The target was a UspA domain-containing protein from Oscillatoria.

Target sequence: MAEILLVLTNPYGYEKALHLAFEEAKQADSLFRVTFIIDPEALDDLMRDLGENGWLGIGSRRSLQISMMEGYRALATDILEEVTRRAVSLGIAVKTEVNEEGIRSYLSGLGTPGPEKIFVSGSHALGPLIQTLDCPLEWLPED

Starting nanobody, numbered sequentially rather than by an antibody scheme: DVQLQASGGGSVQAGGSLRLSCVASQNVRRFIAIGWYRQVPGSQRERVALILLSYIDYAGSVEGRFTISRDNAKNSIYLQMNNLKPEDSAVYYCRAKSSSDYWGQGTQVTVSS

Predicted starting complex, target first:
């Protein structure tokens, strides 16, 4: 069964990618799968962003990681619930998953036959890693 | 474009309570960080209370007296202030972060002896 896969790696800035993936899934009448990837590097990037904007003190990182990961999982779940509601309103059959592997491990673990089309969305900082992946995908950085 | 509207300030005698509200134009569930800050004239704005994802932090001067919370159904962020002291008098600002960092307009809290 052909399917369209959308991989989200950032809790915001994915609207363009989501719209394109919905259009593909609707036109192809395919199964639509959306996976929100939480990996250690993404949480570190988020914590760095908070620090750079004055939300975190210099010495807070280690004491916060468990609590912040729990909150990040909850946020990812909320995003996927909204994506599901939007997919249903568009008549698109959808599956969602929160996955805590790295994006490289996740993509290499996709079975055969794999998805017909893979979209990946995330922060601009993820771009260099995406360019090293040996997987046919469309990179749609944050808007 | 996110807009934050703070309210609930006012005048109160020491020992009293106030509840500040901050209404967001977007679902507050999607903010990765929310907080309350305060400023007195001539001073730097100081942190009062934060929620960073699920982690909650308070300034030492308000711990035990103030409680930060959110109500996702009402798109609102709250600061419950109990046992208020004259040194709590300030303009209070709410702050929220998604992809960008947003500030509300302040609300004045005045605590008299």
């Amino acid at each position: 069964m052909a399917e369209i896969l959308l991989v989200l790696t950032n809790p915001y800035g994915y609207e363009k990618a989501l719209h394109l993936a919905f259009e593909e899934a609707k036109q192809a009448d395919s199964l639509f799968r959306v996976t929100f990837i939480i990996d250690p590097e993404a949480l570190d990037d988020l914590m760095r962003d908070l620090g750079e904007n004055g939300w975190l003190g210099i010495g807070s990182r280690r004491s916060l990681q468990i609590s912040m990961m729990e909150g990040y999982r909850a946020l990812a779940t909320d995003i996927l619930e909204e994506v599901t509601r939007r997919a249903v309103s568009l008549g698109i059959a959808v599956k969602t998953e929160v996955n805590e592997e790295g994006i490289r491990s996740y993509l290499s673990g996709l079975g055969t036959p794999g998805p017909e089309k893979i979209f990946v969305s995330g922060s601009h900082a993820l771009g260099p890693l995406i360019q090293t992946l040996d997987c046919p995908l469309e990179w749609l950085p944050e808007d | 474009d996110v807009q934050l509207q703070a309210s609930g300030g006012g005048s109160v005698q020491a020992g009293g309570s106030l509840r500040l509200s901050c209404v967001a134009s977007q679902n507050v569930r999607r903010f990765i960080a929310i907080g309350w800050y305060r400023q007195v004239p001539g001073s730097q704005r100081e942190r009062v209370a934060l929620i960073l994802l699920s982690y909650i932090d308070y300034a030492g001067s308000v711990e035990g007296r103030f409680t930060i919370s959110r109500d996702n159904a009402k798109n609102s962020i709250y600061l419950q202030m109990n046992n208020l002291k004259p040194e709590d008098s300030a303009v209070y600002y709410c702050r929220a972060k998604s992809s960008s960092d947003y500030w509300g307009q302040g609300t004045q809290v005045t605590v008299s002896s």

All structures and binding changes described here were computational predictions, not measurements.

## Mutant 1

The first mutant combined S54N in CDR2 with R95H, A96K and S98P in CDR3. S54 had hydrogen-bonded to target S67 and G71, R95 to target N53, and S98 to target Y12, while A96 grazed target W55. The predicted binding outcome, compared with the starting sequence, was a large loss. No reliable pose emerged, so the cause could not be traced, and the start remained the parent sequence.

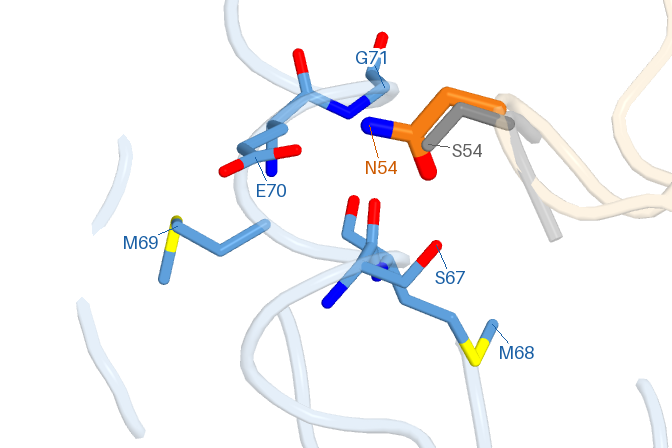
S54N (old side chain gray, new orange) laid onto the parent's pose, with target S67, M68 and G71 in blue. Dashes in these pictures mark polar contacts in a single prediction; the text goes by what most predictions agree on, which may be fewer bonds.

## Mutant 2

Next came L52F, S98A and D101S. L52 had rested on target W55 and L56, S98 on target Y12, and D101 both packed against and hydrogen-bonded to target W55. When introduced, these edits impaired predicted binding. F52 reached a hydrophobic patch including target M47 and M68, and A98 lost the backbone bond to target Y12. S101 kept its hydrogen bond, but neither it nor F52 packed on target W55, which may have outweighed the new contacts.

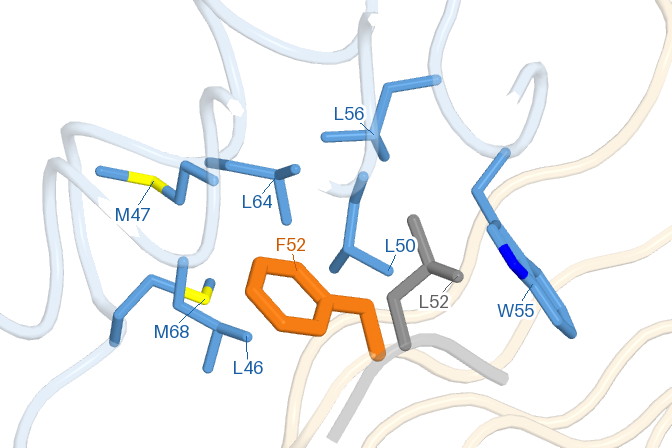
L52F among target M47, W55, L56 and M68.

## Mutant 3

Consider S54G, R95A, K97R and S99R. S54 and R95 had hydrogen-bonded to the target, K97 formed a salt bridge with target D49, and S99 touched target Y12. The edits helped predicted binding, and all entered the parent sequence.

R97 kept the salt bridge, R99 reached the backbone of target D143, and G54 made only faint contact. A95 still packed on target W55, now joined by framework Y37, which also bonded to the backbone of target G54. Shrinking residue 95 may have let the tryptophan settle against the framework, though no edit was tested alone.

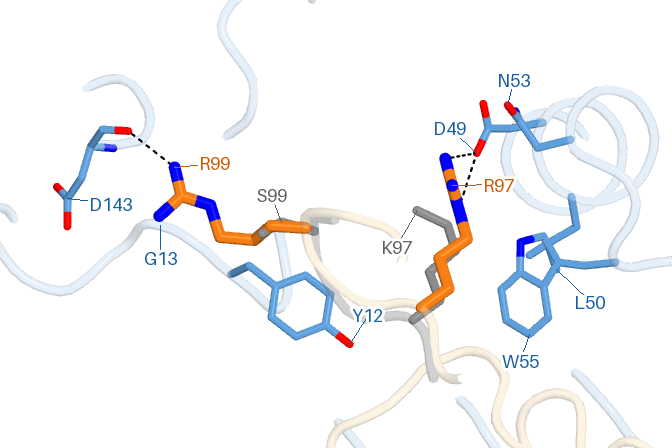
K97R and S99R with target Y12, D49, W55 and D143.

## Mutant 4

This mutant carried R29H, Y55F and A95W. R29 in CDR1 had paired with target D78, Y55 lay on target L64 and S67, and A95 on target W55. As a result of the edits, much predicted affinity was lost. The pose shifted, H29 made no salt bridge, and F55 met target L56, L64 and M68. W95 and A33 no longer packed on target W55, suggesting that the bulk at 95 had displaced it.

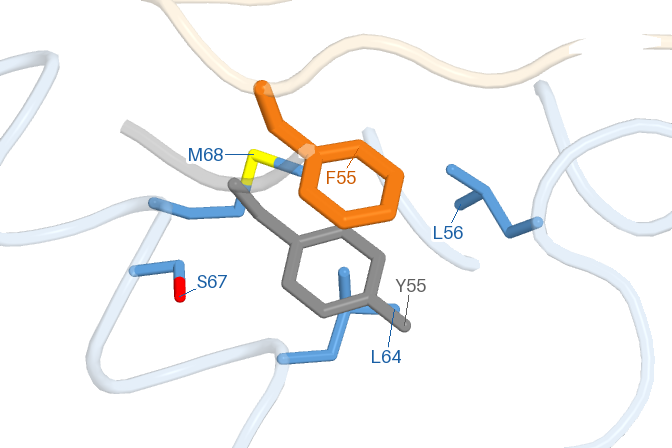
Y55F near target L56, L64, S67 and M68.

## Mutant 5

Y55F was next paired with R97Q and R99F. Y55 had touched target L64 and S67, R97 target D49, N53 and W55, and R99 target Y12 and D143. This variant was expected to bind far more weakly than the parent sequence. It had no dependable pose, but removing two positive charges near acidic target residues was a plausible cause.

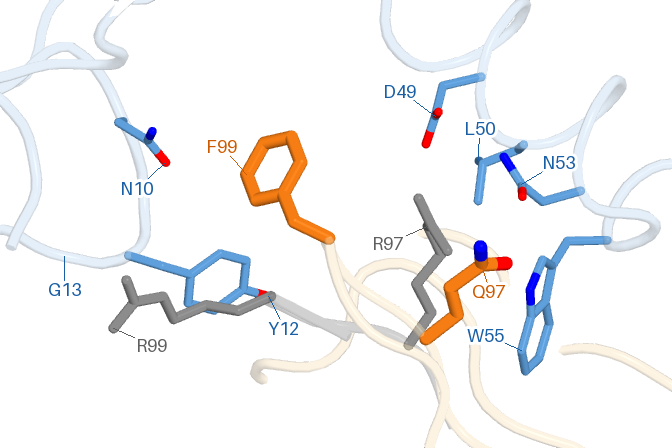
R99F and R97Q laid onto the parent's pose, near target Y12, D49 and W55.

## Mutant 6

The edits were A33L, L52I and D101E. A33 and D101 had contacted target W55, and L52 target L56. As a variant of the parent sequence, this was a much weaker predicted binder. L33 stayed on target W55 and I52 moved to target M68, but E101 found no stable partner, and Y37 lost its hydrogen bond. Longer side chains probably fitted poorly around the tryptophan, even with charge preserved.

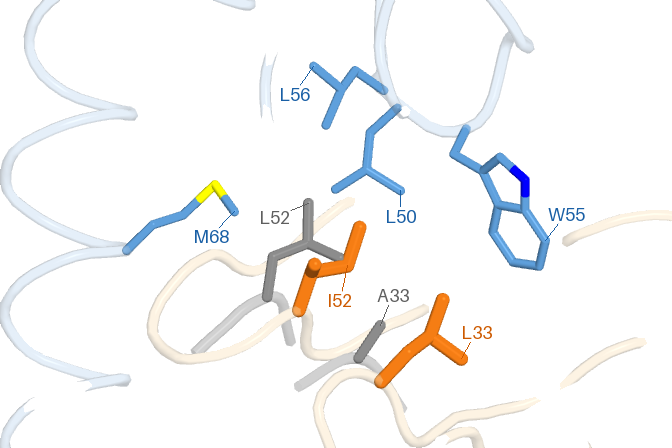
L52I and A33L with target W55, L56 and M68.

## Mutant 7

Here I32L joined L52N and G54L. I32 had packed on target Y12, L46 and L50, L52 on target L56, and G54 only brushed the helix around target M68. Against the parent sequence, the computed outcome was a loss. N52 bonded to the backbone of target W55, and L54 reached target E70 and G71. However, L32 left target L50 and D101 lost its hydrogen bond, so the new contacts apparently did not compensate.

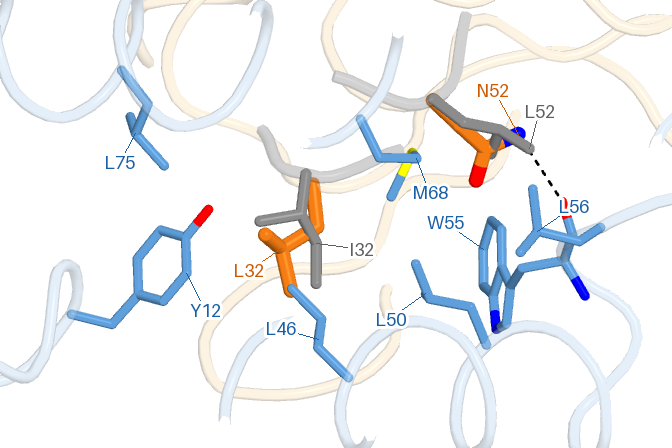
I32L and L52N with target Y12, L46, L50 and W55.

## Mutant 8

This mutant combined R30Y, L53V and G54L. R30 had packed on target L75 and I79 and paired with target E82, L53 lay on target M68, G71 and Y72, and G54 made little contact. Once introduced, the edits severely impaired modelled binding. V53 kept its neighbors and L54 touched target G71, but Y30 only skimmed the loop around target Y12. Tyrosine probably could not replace arginine's reach and charge.

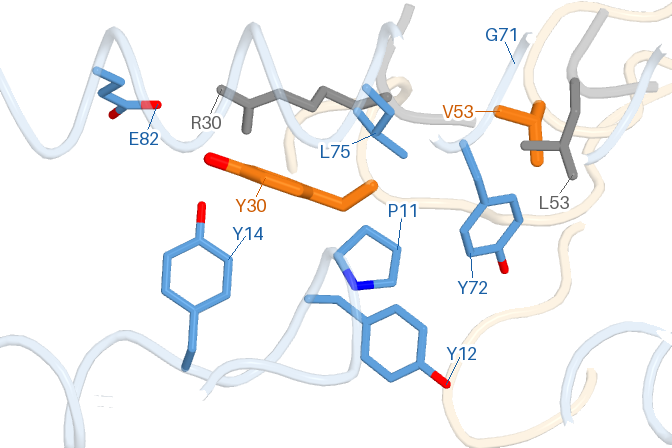
R30Y and L53V with target Y12, Y72, L75 and E82.

## Mutant 9

Take N27R, R30K and R97K. N27 had grazed target D78, while R30 and R97 formed salt bridges with target E82 and D49. The edits hurt predicted binding. K97 kept its bridge, but K30 retained only a backbone bond to target Y12, and R27 sat near target R85. Charge repulsion and lysine's lack of a broad guanidinium group at 30 may both have contributed.

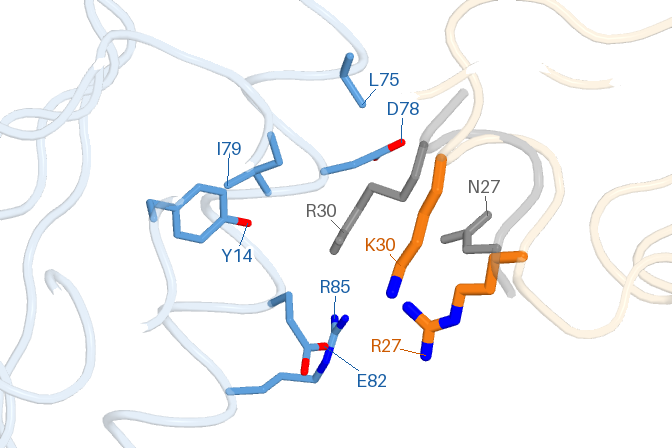
R30K and N27R near target D78, I79, E82 and R85.

## Mutant 10

The edits were L53H, G54N, S98D and R99H. L53 and, faintly, G54 had met the helix around target G71, while S98 and R99 touched target Y12 and R99 also target D143. With these edits, computed affinity fell steeply. No pose was convincing, though a polar residue at 53 and a more negative CDR3 would plausibly suit these hydrophobic and acidic surfaces poorly.

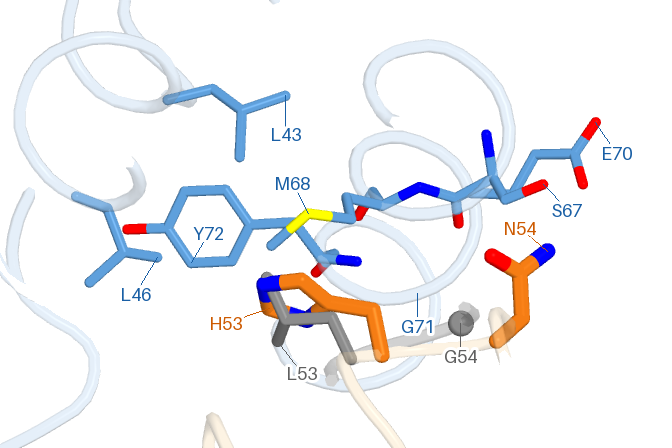
L53H and G54N laid onto the parent's pose, beside target M68, G71 and Y72.

## Mutant 11

Next were R30H, A33V and D101S. R30 had contacted target Y12, L75, I79 and E82, and A33 and D101 target W55. The variant was predicted to bind much less well than the parent sequence. V33 added target L50, but H30 kept only target I79, and S101 scarcely reached target W55. Two polar anchors had gone, which likely explained the drop.

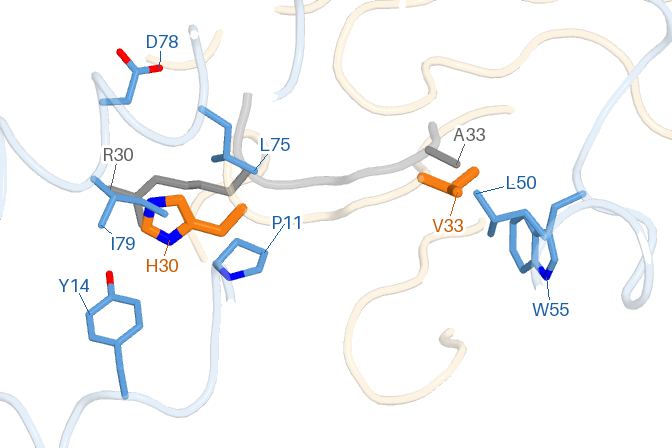
R30H and A33V with target L50, W55 and I79.

## Mutant 12

This mutant carried L50I, Y55K and S98P. Binder L50 had packed on target W55, Y55 on target L64 and S67, and S98 on target Y12. Relative to the parent sequence it was a stronger predicted binder, and it became the new parent.

I50 stayed on target W55, while K55 and P98 made little contact. Nearby, R97 gained packing on target L50 and R99 a salt bridge with target E142. Proline may have stiffened CDR3 usefully, although it had also been in mutant 1 and could not be credited alone.

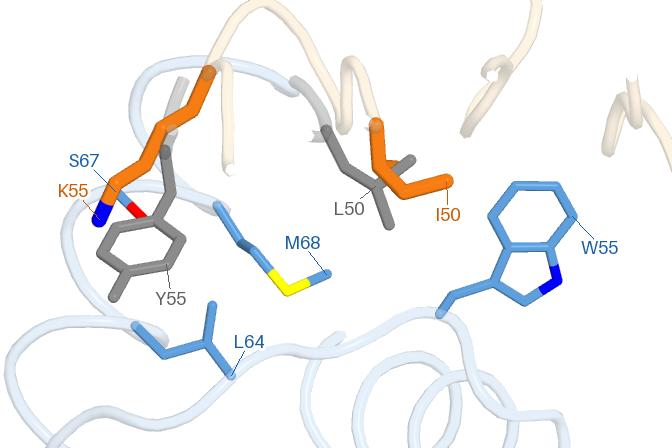
Y55K and L50I with target W55, L64 and S67.

## Mutant 13

A96G, P98F and D101G all lay in CDR3. A96 had grazed target W55 and P98 target Y12, while D101 hydrogen-bonded to target W55. The modelled outcome against the parent sequence was a heavy loss. F98 packed on target Y12, but both glycines hardly met target W55. Losing the aspartate's bond and loosening the loop were likely costs.

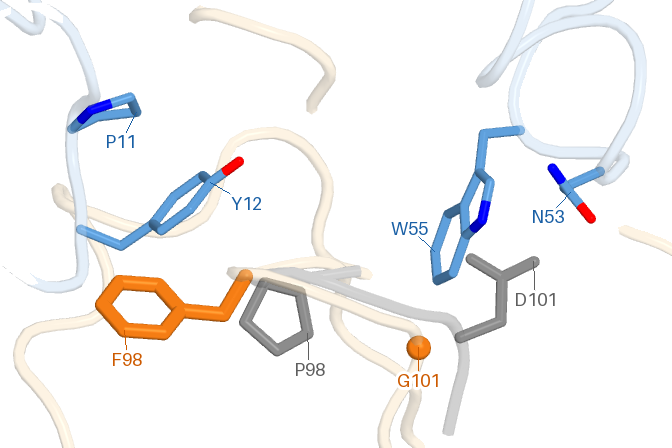
D101G and P98F with target Y12 and W55.

## Mutant 14

R30L, I32Y and I34L changed CDR1. R30's partners had included target Y14, D78 and E82, I32 packed on target Y12 and L50, and I34 brushed target W55. In this binder, the edits greatly impaired predicted binding. Y32 packed more widely and L34 remained marginal, but both L30 and Y32 lost backbone bonds to target Y12. L30 also lay against the two acids without neutralizing them, probably a poor exchange.

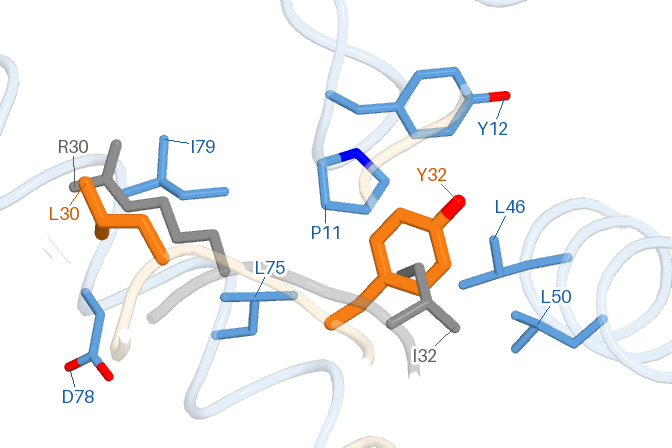
R30L and I32Y with target Y12, L50, D78 and I79.

## Mutant 15

Now consider I32P, L53V and R99W. I32 had contacted target Y12 and L50, L53 target M68, G71 and Y72, and R99 target Y12, E142 and D143. The edits badly hurt computed binding. P32 touched only target L46, V53 lost target M68, and W99 moved to target A125. R29 and R30 also lost their bridges to target D78, so the damage seemed spread across the loops.

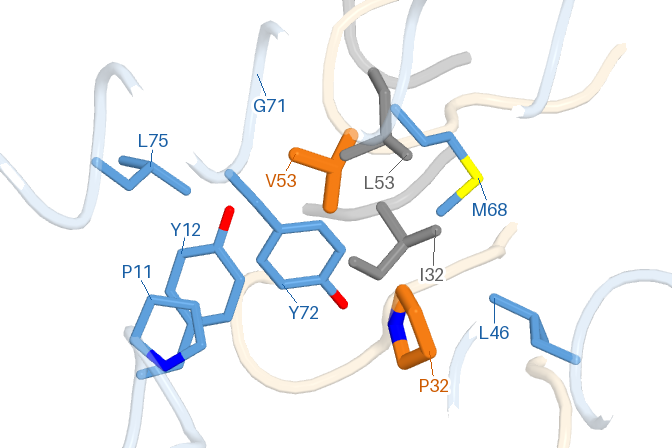
L53V and I32P with target Y12, L46, M68 and Y72.

## Mutant 16

This mutant combined R29P, I50V, A95K and D101P. R29 had paired with target D78, and the other residues all touched target W55. As a result of the edits, predicted affinity dropped sharply. V50 and K95 still packed on target W55, and K95 bonded to the backbone of target N53. Neither proline held a contact, however, and R99 lost its acidic partners, suggesting distorted loops.

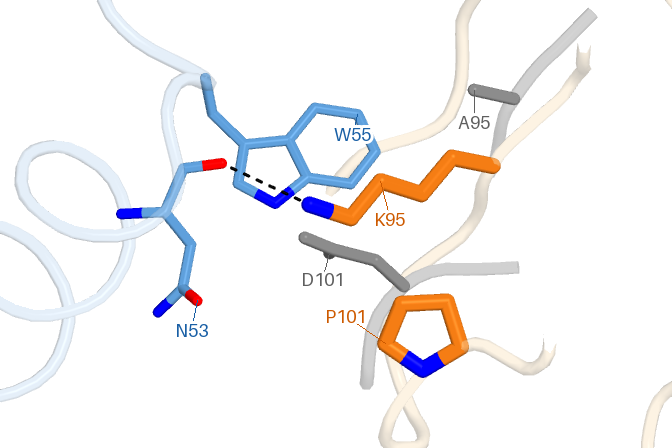
A95K and D101P with target N53 and W55.

## Mutant 17

The edits were R29K, I50L and K55F. R29 had paired with target D78, I50 packed on target W55, and K55 just reached target S67. The variant was expected to bind more strongly than the parent sequence, and replaced it.

The pose shifted, placing F55 on target M68, G71, Y72 and L75, while the restored L50 stayed on target W55. K29 and R30 left target D78 for target D143 and H124, respectively. Burying the aromatic ring may have repaid the lost salt bridges. F55 had not reached this whole patch in mutant 4, so its value probably depended on context.

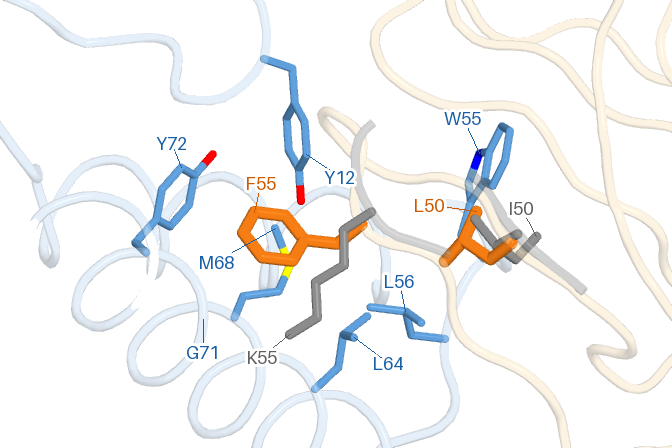
K55F and I50L, with the old binder laid onto the new pose, near target W55, M68 and Y72.

## Mutant 18

Here the edits were G54S, A95Y and A96V. G54 had grazed target Y12, A95 packed on target W55, and A96 lightly touched it. This variant was a far weaker predicted binder than its parent. S54 made faint contact, V96 held none, and Y95 packed on target W55. The pose shifted, returning K29 to target D78, and Y37 lost its bond to the backbone of target W55. Crowding at 95 was again a plausible cause.

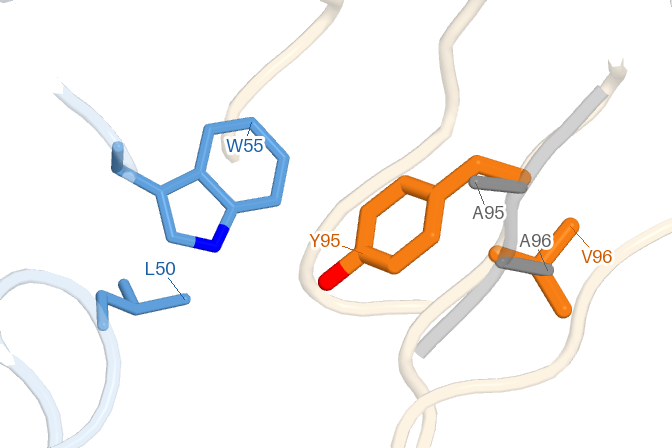
A95Y and A96V, with the old binder laid onto the new pose, near target L50 and W55.

## The resulting design

Mutant 17 was the best overall, with a confidently modelled interface and far better predicted binding than the start. It carried R29K, S54G, Y55F, R95A, K97R, S98P and S99R.

Final sequence: DVQLQASGGGSVQAGGSLRLSCVASQNVKRFIAIGWYRQVPGSQRERVALILLGFIDYAGSVEGRFTISRDNAKNSIYLQMNNLKPEDSAVYYCAARPRSDYWGQGTQVTVSS

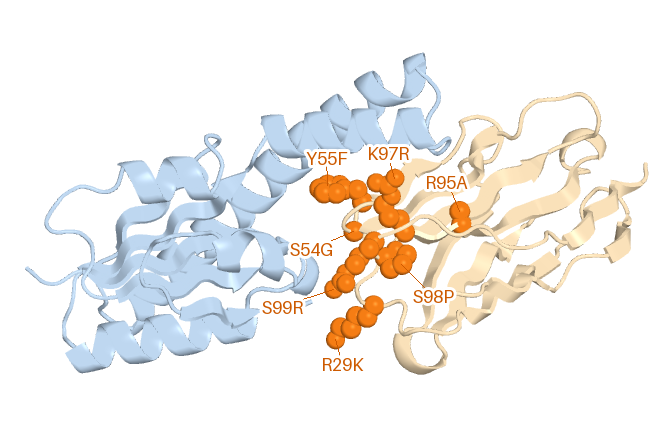
The final complex, with the target pale blue, the binder pale orange and side chains differing from the start as orange spheres.

The predictions favored enclosing target W55 with binder A33, Y37, L50, A95, R97 and D101. That meant small side chains at 33 and 95, leucine or isoleucine at 50, an aspartate at 101 to accept a hydrogen bond, and a positive charge at 97 for target D49. On the neighboring helices they favored hydrophobic packing: binder I32, L52 and L53 on target L46, M47, L50 and M68, and binder F55 on the patch around target Y72, with glycine at 54.

Every mutant that replaced R30, R99 or D101 fared worse, although the arginines' partners varied with the pose. Because edits always came in groups, these preferences remained inferences. The predictions argued against crowding target W55, putting polar residues at 52 or 53, and removing positive charge from CDR3.